# Shaping a minibinder against a PNPLA domain

The target is a PNPLA (patatin-like phospholipase) domain-containing protein from Pseudomonadota. Its binding site combines a largely nonpolar helical face with several loops rich in glycine, proline and phenylalanine.

Target sequence: MDELMPTKQRGLILGGGGVTGLAWEIGVLHGLLGAGVPLLEADEVIGTSAGAFAGAALLDPRGIAWAYERQLTGAASEISADFPPEVIGALTSILGDYADDPEEAGRQLGAFAIDARTTDTAARMAVVRERLATAEWPSGCLRMTAIDVRTGKLHLLDRASGVDIVDAAAASGAAPGIWPVVQTSETLWIDGGSVSVSNAQLASAFARCLVISPMTMNFSGASVQSQLDAFAATRSLLITPDPASSEAIGTNPFDADRRPGAAEAGYRQGLALAGEASAIWR

Starting binder: SKFAIDFDFDDDDDDDEEFREKITEAFSELMKNGGTDEEFDELFDVLRDNGRDDYVRLFIALLFSLQ

The predicted pose of the binder on its target:
Amino acid sequence: MDELMPTKQRGLILGGGGVTGLAWEIGVLHGLLGAGVPLLEADEVIGTSAGAFAGAALLDPRGIAWAYERQLTGAASEISADFPPEVIGALTSILGDYADDPEEAGRQLGAFAIDARTTDTAARMAVVRERLATAEWPSGCLRMTAIDVRTGKLHLLDRASGVDIVDAAAASGAAPGIWPVVQTSETLWIDGGSVSVSNAQLASAFARCLVISPMTMNFSGASVQSQLDAFAATRSLLITPDPASSEAIGTNPFDADRRPGAAEAGYRQGLALAGEASAIWR
Amino acid sequence: SKFAIDFDFDDDDDDDEEFREKITEAFSELMKNGGTDEEFDELFDVLRDNGRDDYVRLFIALLFSLQ
Repeated sequence: MDELMPTKQRGLILGGGGVTGLAWEIGVLHGLLGAGVPLLEADEVIGTSAGAFAGAALLDPRGIAWAYERQLTGAASEISADFPPEVIGALTSILGDYADDPEEAGRQLGAFAIDARTTDTAARMAVVRERLATAEWPSGCLRMTAIDVRTGKLHLLDRASGVDIVDAAAASGAAPGIWPVVQTSETLWIDGGSVSVSNAQLASAFARCLVISPMTMNFSGASVQSQLDAFAATRSLLITPDPASSEAIGTNPFDADRRPGAAEAGYRQGLALAGEASAIWR
Repeated sequence: SKFAIDFDFDDDDDDDEEFREKITEAFSELMKNGGTDEEFDELFDVLRDNGRDDYVRLFIALLFSLQ
């Protein structure tokens, strides 16, 4: 059976990475744009979890520099997540048991998430609204990944989906057992990165693809780079934190003071990578 | 050490379950108490030393999923 050739020219894929990873991604985007990489010529911007917020920031009419400056404040409204050992154990077992069956993994994670005790939905939605800082889909093609709990299938939520952007961003970031499951109409959603942390496998749709991912490894042990290596017809570049960025991002995402440093490190890294990114993009 | 974790496990099935419980409790305590980078790195080193890189990958992903 013949492989389908890419039908789109340029894709930008933005992976999950929490609060400090988000700050870093916004910094990288700001640096690349500032150095003249024409990121807004992407046919699609696809964001997963933190990457959904980064994609919205990129395409926001106020511009990426505005979003970058918001990361430079040290203060943020955050809700503590509870990490009971049974949640950690269940996630480990499901992802291990279904490593070779992503749709079944998605169904099992979804079933677990429905029954899990999590934070109040209204409180979580308030944080999502503040972080997103818009109620409108941008004019550019922004897509946010989420997993349909019933089918375990990955979906790309966008302006045409009949879902407002706040609900789409919340769905994309609804980590199973940690944040509340998000309901839109008759569909229940969990985090689009629950199985594939960046969804780099989506790069196969594009002739040229930039992937920006705070995380380098999937739960299965398969690297994000290996997902890209599977597609010979796609010319791609994976951008992950360099050593200075990794140090700035840190290990503990509860340290709100790390957001400005992570954003600044991302900015410097984006400037440094602009030539390499332009070579792929053109 | 910054937390007292002693992993003296056999390869029995019960030992795997006990290991999981101890490791998830240790991670939960670091999250609850606002653990330092050094404390998380120490836990991850223990996991690597026991051949459990799968937990390191999961815990890193969970840390980033807080947002």

The 67-residue binder sets helix 2 against the target's Phe83, Pro85 and Ile88, and helix 3 against the target loop around Thr251. Helix 4 runs past the target's Thr92 and Phe219 toward Gly18. All structures and binding changes here are computational predictions, with no laboratory measurement behind them.

## 1. Leu63 to Met, Gln67 to Ser

This candidate is predicted to bind about as tightly as the start, which remains the running best. In helix 4, Met63 adds the target's Thr251 to an existing contact with Pro253. At the binder's tip, the shorter Ser67 gives up packing on the target's Gly18, Val19 and Arg131 but hydrogen-bonds to Ser49.

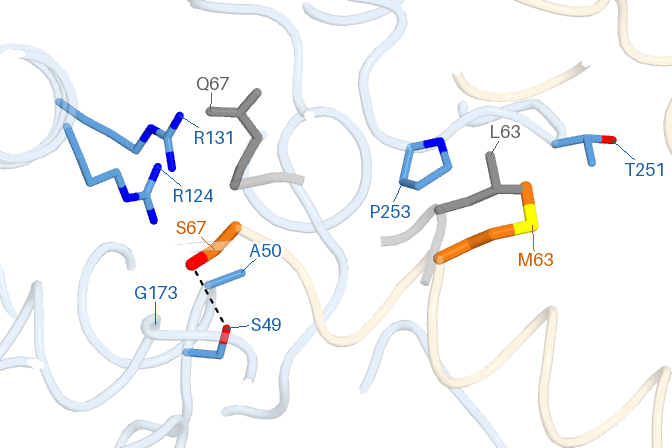
Leu63 to Met and Gln67 to Ser near the target's Pro253, Ser49 and Arg131, with old side chains gray, new ones orange and target residues blue. Dashes in these pictures mark polar contacts in a single prediction; the text follows the consensus of the predictions, so the two can differ.

## 2. Met31 to Leu, Ser65 to Met

These changes are predicted to strengthen binding, and both enter the running best. Leu31 in helix 2 keeps the target's Phe83 and Phe254 and adds Ile88. In helix 4, Ser65 offered only a backbone hydrogen bond to the target's Trp179, whereas Met65 reaches Pro176, Asp191, Ser194 and Phe219. Either change could help by burying more nonpolar surface.

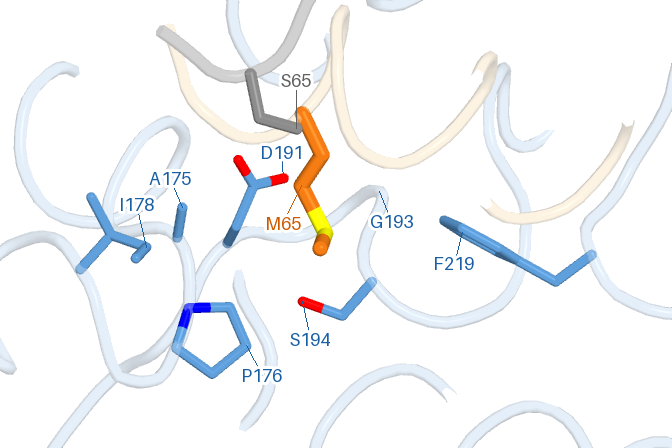
Ser65 to Met among the target's Pro176, Asp191, Ser194 and Phe219.

## 3. Phe44 to Thr, Arg57 to Asn

The candidate is predicted to bind more weakly, and its placement is uncertain. Phe44 in helix 3 rested on the target's Thr251, while Arg57 in helix 4 touched Gly221 and hydrogen-bonded to the Phe219 backbone. The shorter replacements may not reach these partners.

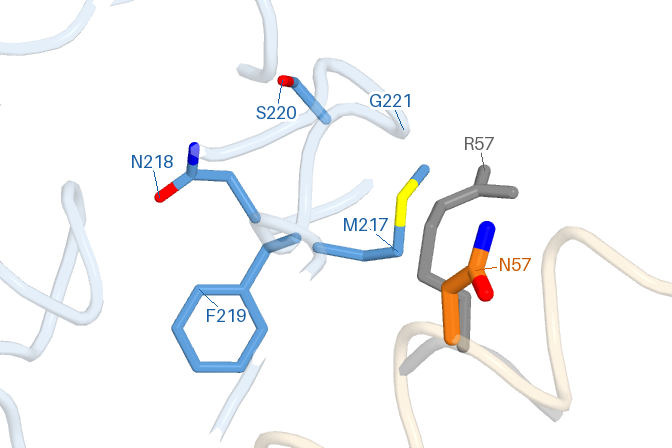
Arg57 to Asn beside the target's Phe219 and Gly221.

## 4. Phe27 to Lys, Leu31 to Val

Predicted binding weakens sharply, with no reliable bound arrangement. Both helix 2 residues covered the target's Ile88, and Leu31 also met Phe83 and Phe254. A charged lysine and a shorter valine probably make a poor cover for this oily patch.

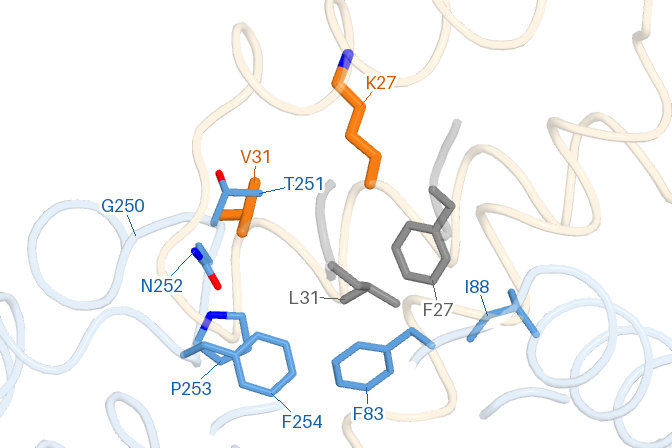
Phe27 to Lys and Leu31 to Val, overlaid on the earlier pose near the target's Phe83, Ile88 and Phe254.

## 5. Phe40 to Met, Gln67 to Thr

This pair is predicted to weaken binding. In helix 3, Met40 keeps the target's Thr251 but loses Asn252, perhaps for lack of a broad ring. Terminal Thr67 trades the target's Val19 and Phe254 for Ala50 and a hydrogen bond to Ser49. Either could be responsible.

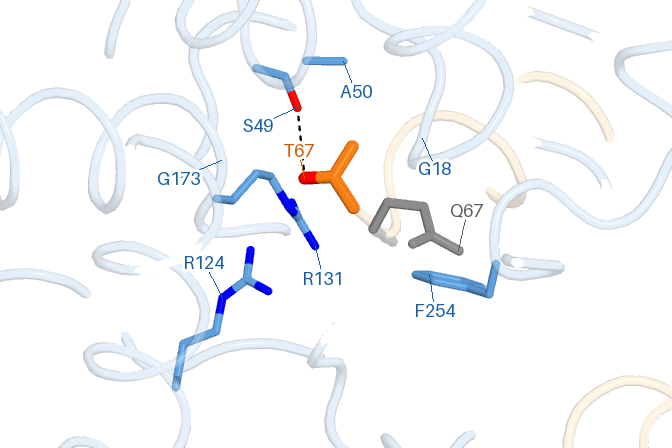
Gln67 to Thr near the target's Gly18, Ser49 and Ala50.

## 6. Arg20 to Phe, Lys32 to Gln

The candidate is predicted to bind much more tightly and becomes the running best. Arg20 had no consistent partner, but Phe20 lies on the target's Gly89 and Thr92, where glycine leaves room for a ring. Lys32 only grazed the target's Phe83, while Gln32 hydrogen-bonds to the backbones of Ala81 and Phe83. Both helix 2 positions gain contacts, so neither can take sole credit.

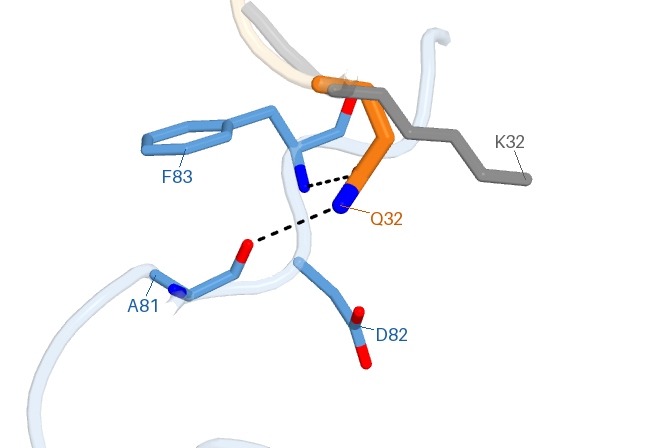
Lys32 to Gln beside the target's Ala81, Asp82 and Phe83.

## 7. Phe40 to Leu, Phe64 to His

Here the binder is predicted to bind more weakly. Leu40 retains both of its predecessor's partners. In helix 4, His64 gains a hydrogen bond to the target's Gly17 backbone but loses Ile249 and the backbone bond to Gly18. A polar ring may suit this greasy recess less well.

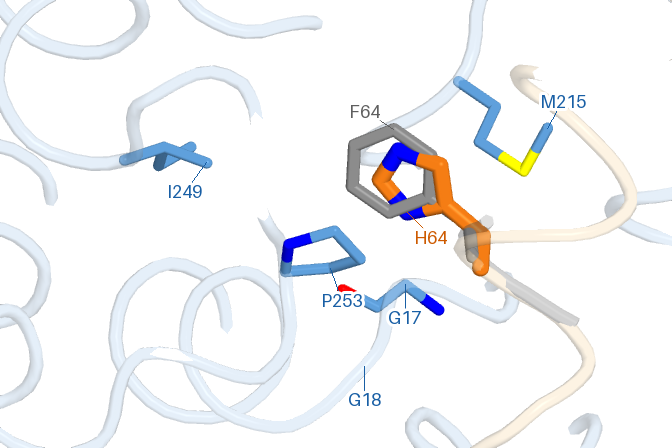
Phe64 to His among the target's Gly17, Gly18, Met215 and Ile249.

## 8. Arg57 to Tyr, Leu58 to Asn

These helix 4 changes are predicted to weaken binding greatly. Tyr57 touches the target's Met217 and Gly221 but lacks arginine's hydrogen bond to the Phe219 backbone. Asn58 loses the target's Leu95 and places an amide against Phe219, plausibly a costly spot for a polar group.

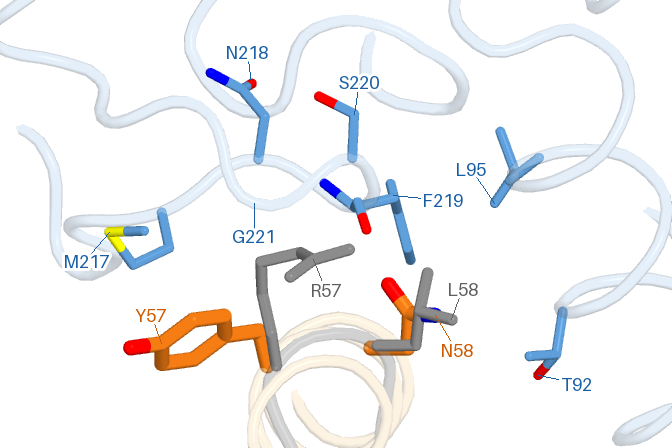
Arg57 to Tyr and Leu58 to Asn near the target's Leu95, Met217 and Phe219.

## 9. Ala61 to Ser, Gln67 to Ser

Predicted binding is essentially unchanged, so the running best stands. Ser61 in helix 4 sits against the target's Phe219, as alanine did. Ser67 keeps the target's Phe254 but loses Gly18, Val19 and a backbone bond to Arg124, suggesting that glutamine's contacts are dispensable.

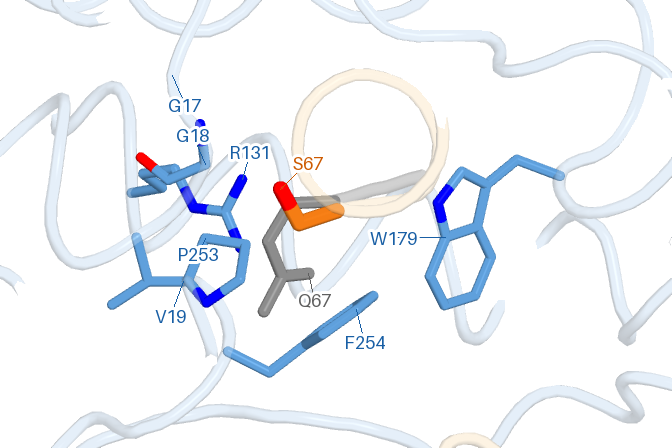
Gln67 to Ser near the target's Gly18, Val19 and Phe254.

## 10. Thr24 to Ile, Asp37 to Gln

This candidate is predicted to bind about equally well and is set aside. Ile24 in helix 2 adds contacts with the target's Pro85 and Thr92. In helix 3, Gln37 replaces a salt bridge to the target's Arg258 with a hydrogen bond, and loses Gly250 and the bond to the Thr251 backbone. Gains and losses may cancel.

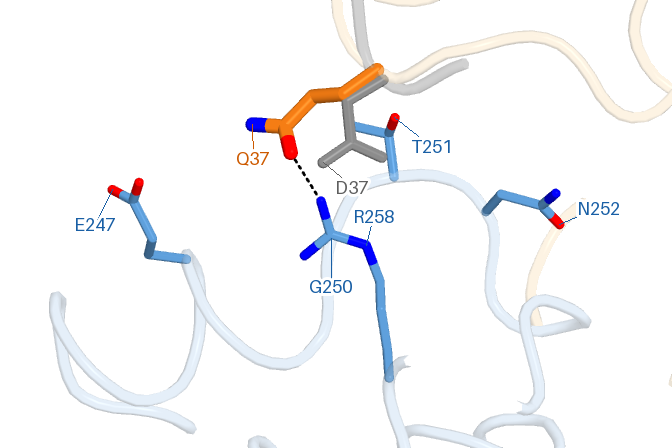
Asp37 to Gln beside the target's Thr251 and Arg258.

## 11. Asp37 to Arg, Leu58 to Tyr

Much weaker binding is predicted, and the complex cannot be modelled with confidence. Arg37 would bring positive charge to the target's Arg258, where aspartate formed a salt bridge. Tyr58 may be too bulky for leucine's place among the target's Thr92, Leu95 and Phe219.

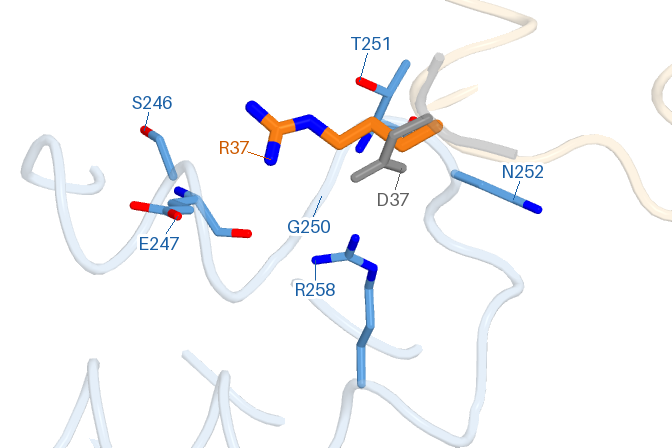
Asp37 to Arg, overlaid on the earlier pose near the target's Thr251 and Arg258.

## 12. Leu58 to Met, Phe64 to Val

The pair is predicted to weaken binding. Met58 loses the target's Phe219. Val64 picks up the target's Gly16 but loses Ile249, Pro253 and the backbone bond to Gly18, so it probably underfills the recess.

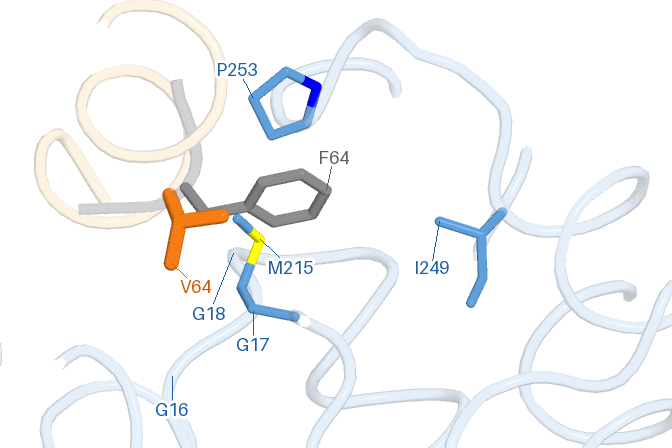
Phe64 to Val among the target's Gly16, Met215, Ile249 and Pro253.

## 13. Asp41 to Pro, Leu62 to Phe

This candidate is predicted to bind far more weakly, without a dependable pose. Asp41 only brushed the target's Thr251, but proline could disrupt helix 3. In helix 4, Phe62 may crowd the space that leucine filled between the target's Leu91 and Phe219.

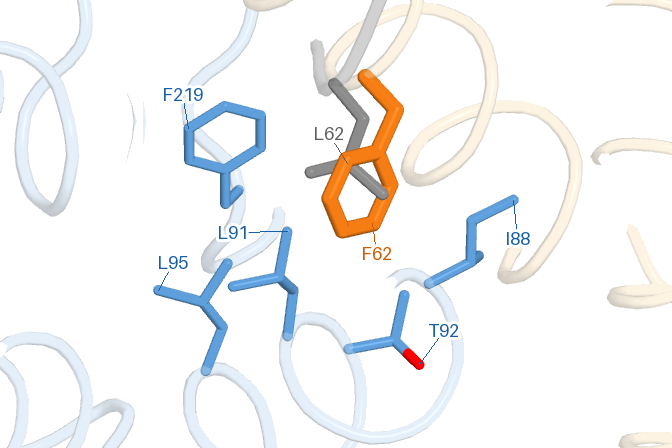
Leu62 to Phe near the target's Leu91 and Phe219.

## 14. Leu58 to Ile, Gln67 to Ser

Tighter binding is predicted, and both changes join the running best. Ile58 keeps the target's Thr92, Leu95 and Phe219, while the binder's neighbouring Arg57 gains Met217 and Asn218. Ser67 loses the target's Val19 and the bond to Arg124. Earlier candidates carrying Ser67 made no predicted difference, which hints at a better fit for isoleucine, though it is never tested alone.

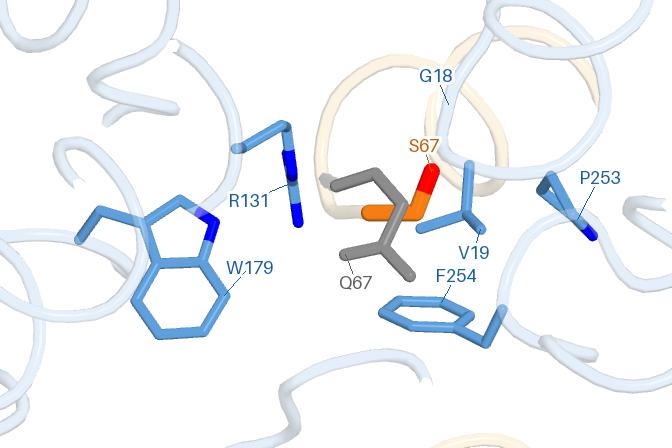
Gln67 to Ser beside the target's Gly18, Val19 and Phe254.

## 15. Asp37 to Asn, Leu63 to Met

Binding is predicted to stay level, and neither change is kept. Asn37 loses the salt bridge to the target's Arg258 but preserves the hydrogen bonds to the Thr251 and Asn252 backbones, so the charge seems optional. Met63 exchanges the target's Phe254 for Thr251 and Asn252.

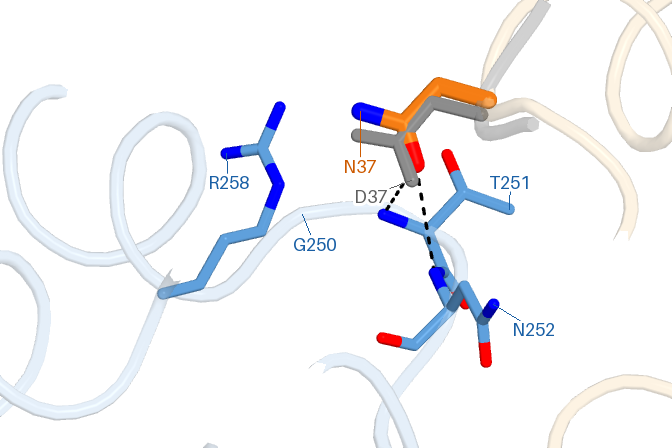
Asp37 to Asn near the target's Thr251, Asn252 and Arg258.

## 16. Phe40 to Gly, Ala61 to Leu

The changes are predicted to weaken binding, although Leu61 adds the target's Met215, Met217 and Asn218. Gly40 has no lasting contact, and the binder's Gly35 and Asp37 each lose a hydrogen bond to the backbone of the Thr251 loop. Removing the ring may loosen this whole corner.

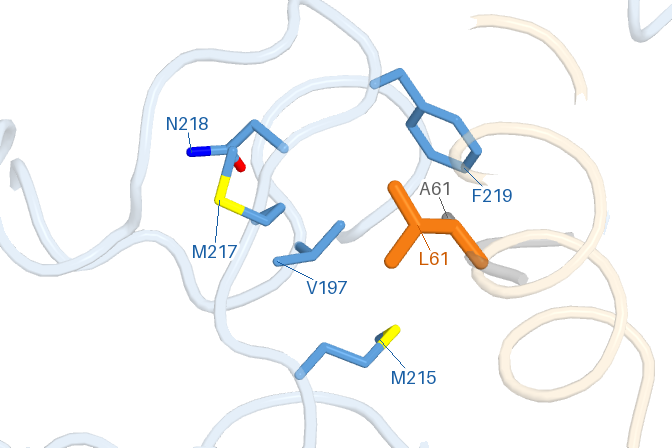
Ala61 to Leu beside the target's Met215, Met217 and Phe219.

## 17. Leu31 to Glu, Tyr55 to Phe

Predicted binding falls steeply, leaving the pose in doubt. Position 55 in helix 4, which touched the target's Thr92, loses only a hydroxyl. Glu31 is the likelier cause, since it would bury a charge among the target's Phe83, Ile88 and Phe254.

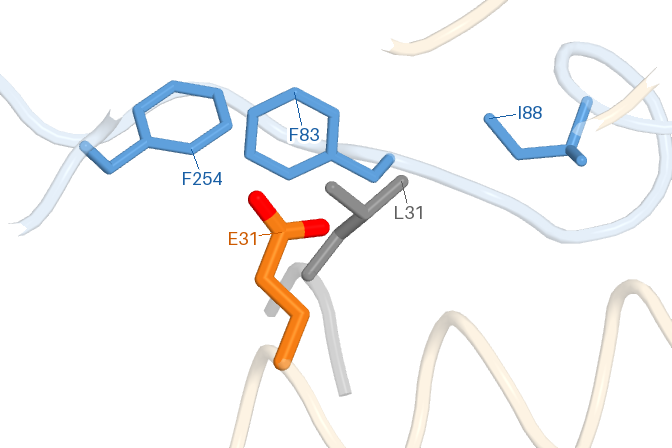
Leu31 to Glu, overlaid on the earlier pose near the target's Phe83, Ile88 and Phe254.

## What this target wants from a binder

The best design is candidate 14, which carries Phe20, Leu31, Gln32, Ile58, Met65 and Ser67. It has a confidently modelled interface and is predicted to bind much more tightly than the start.

Final binder: SKFAIDFDFDDDDDDDEEFFEKITEAFSELLQNGGTDEEFDELFDVLRDNGRDDYVRIFIALLFMLS

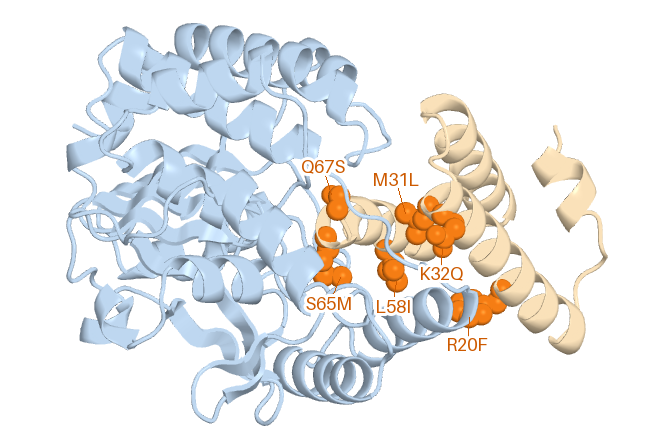
The final complex, with the target pale blue, the binder pale orange and the changed side chains as orange spheres.

Because changes come in pairs, single-position preferences are inferences. The predictions favor nonpolar cover for the target's helical face and neighbouring phenylalanines, supplied by the binder's Phe20, Phe27 and Leu31. In helix 4, they favor medium-sized aliphatic side chains at 58 and 62 against the target's Leu95 and Phe219, a long methionine at 65 reaching Pro176, and phenylalanine at 64 between Met215 and Ile249. The binder's Phe40 appears to support the hold on the target's Thr251 loop.

The favored polar residues bond to exposed target backbone: Gln32 to Ala81 and Phe83, Asp37 or Asn37 to Thr251 and Asn252, and Arg57 to Phe219. Binder positions 63 and 67 seem more forgiving. The predictions argue against charges at 27 or 31, positive charge at 37, polar or aromatic side chains at 58, a ring at 62, smaller residues at 40 or 64, and proline within helix 3.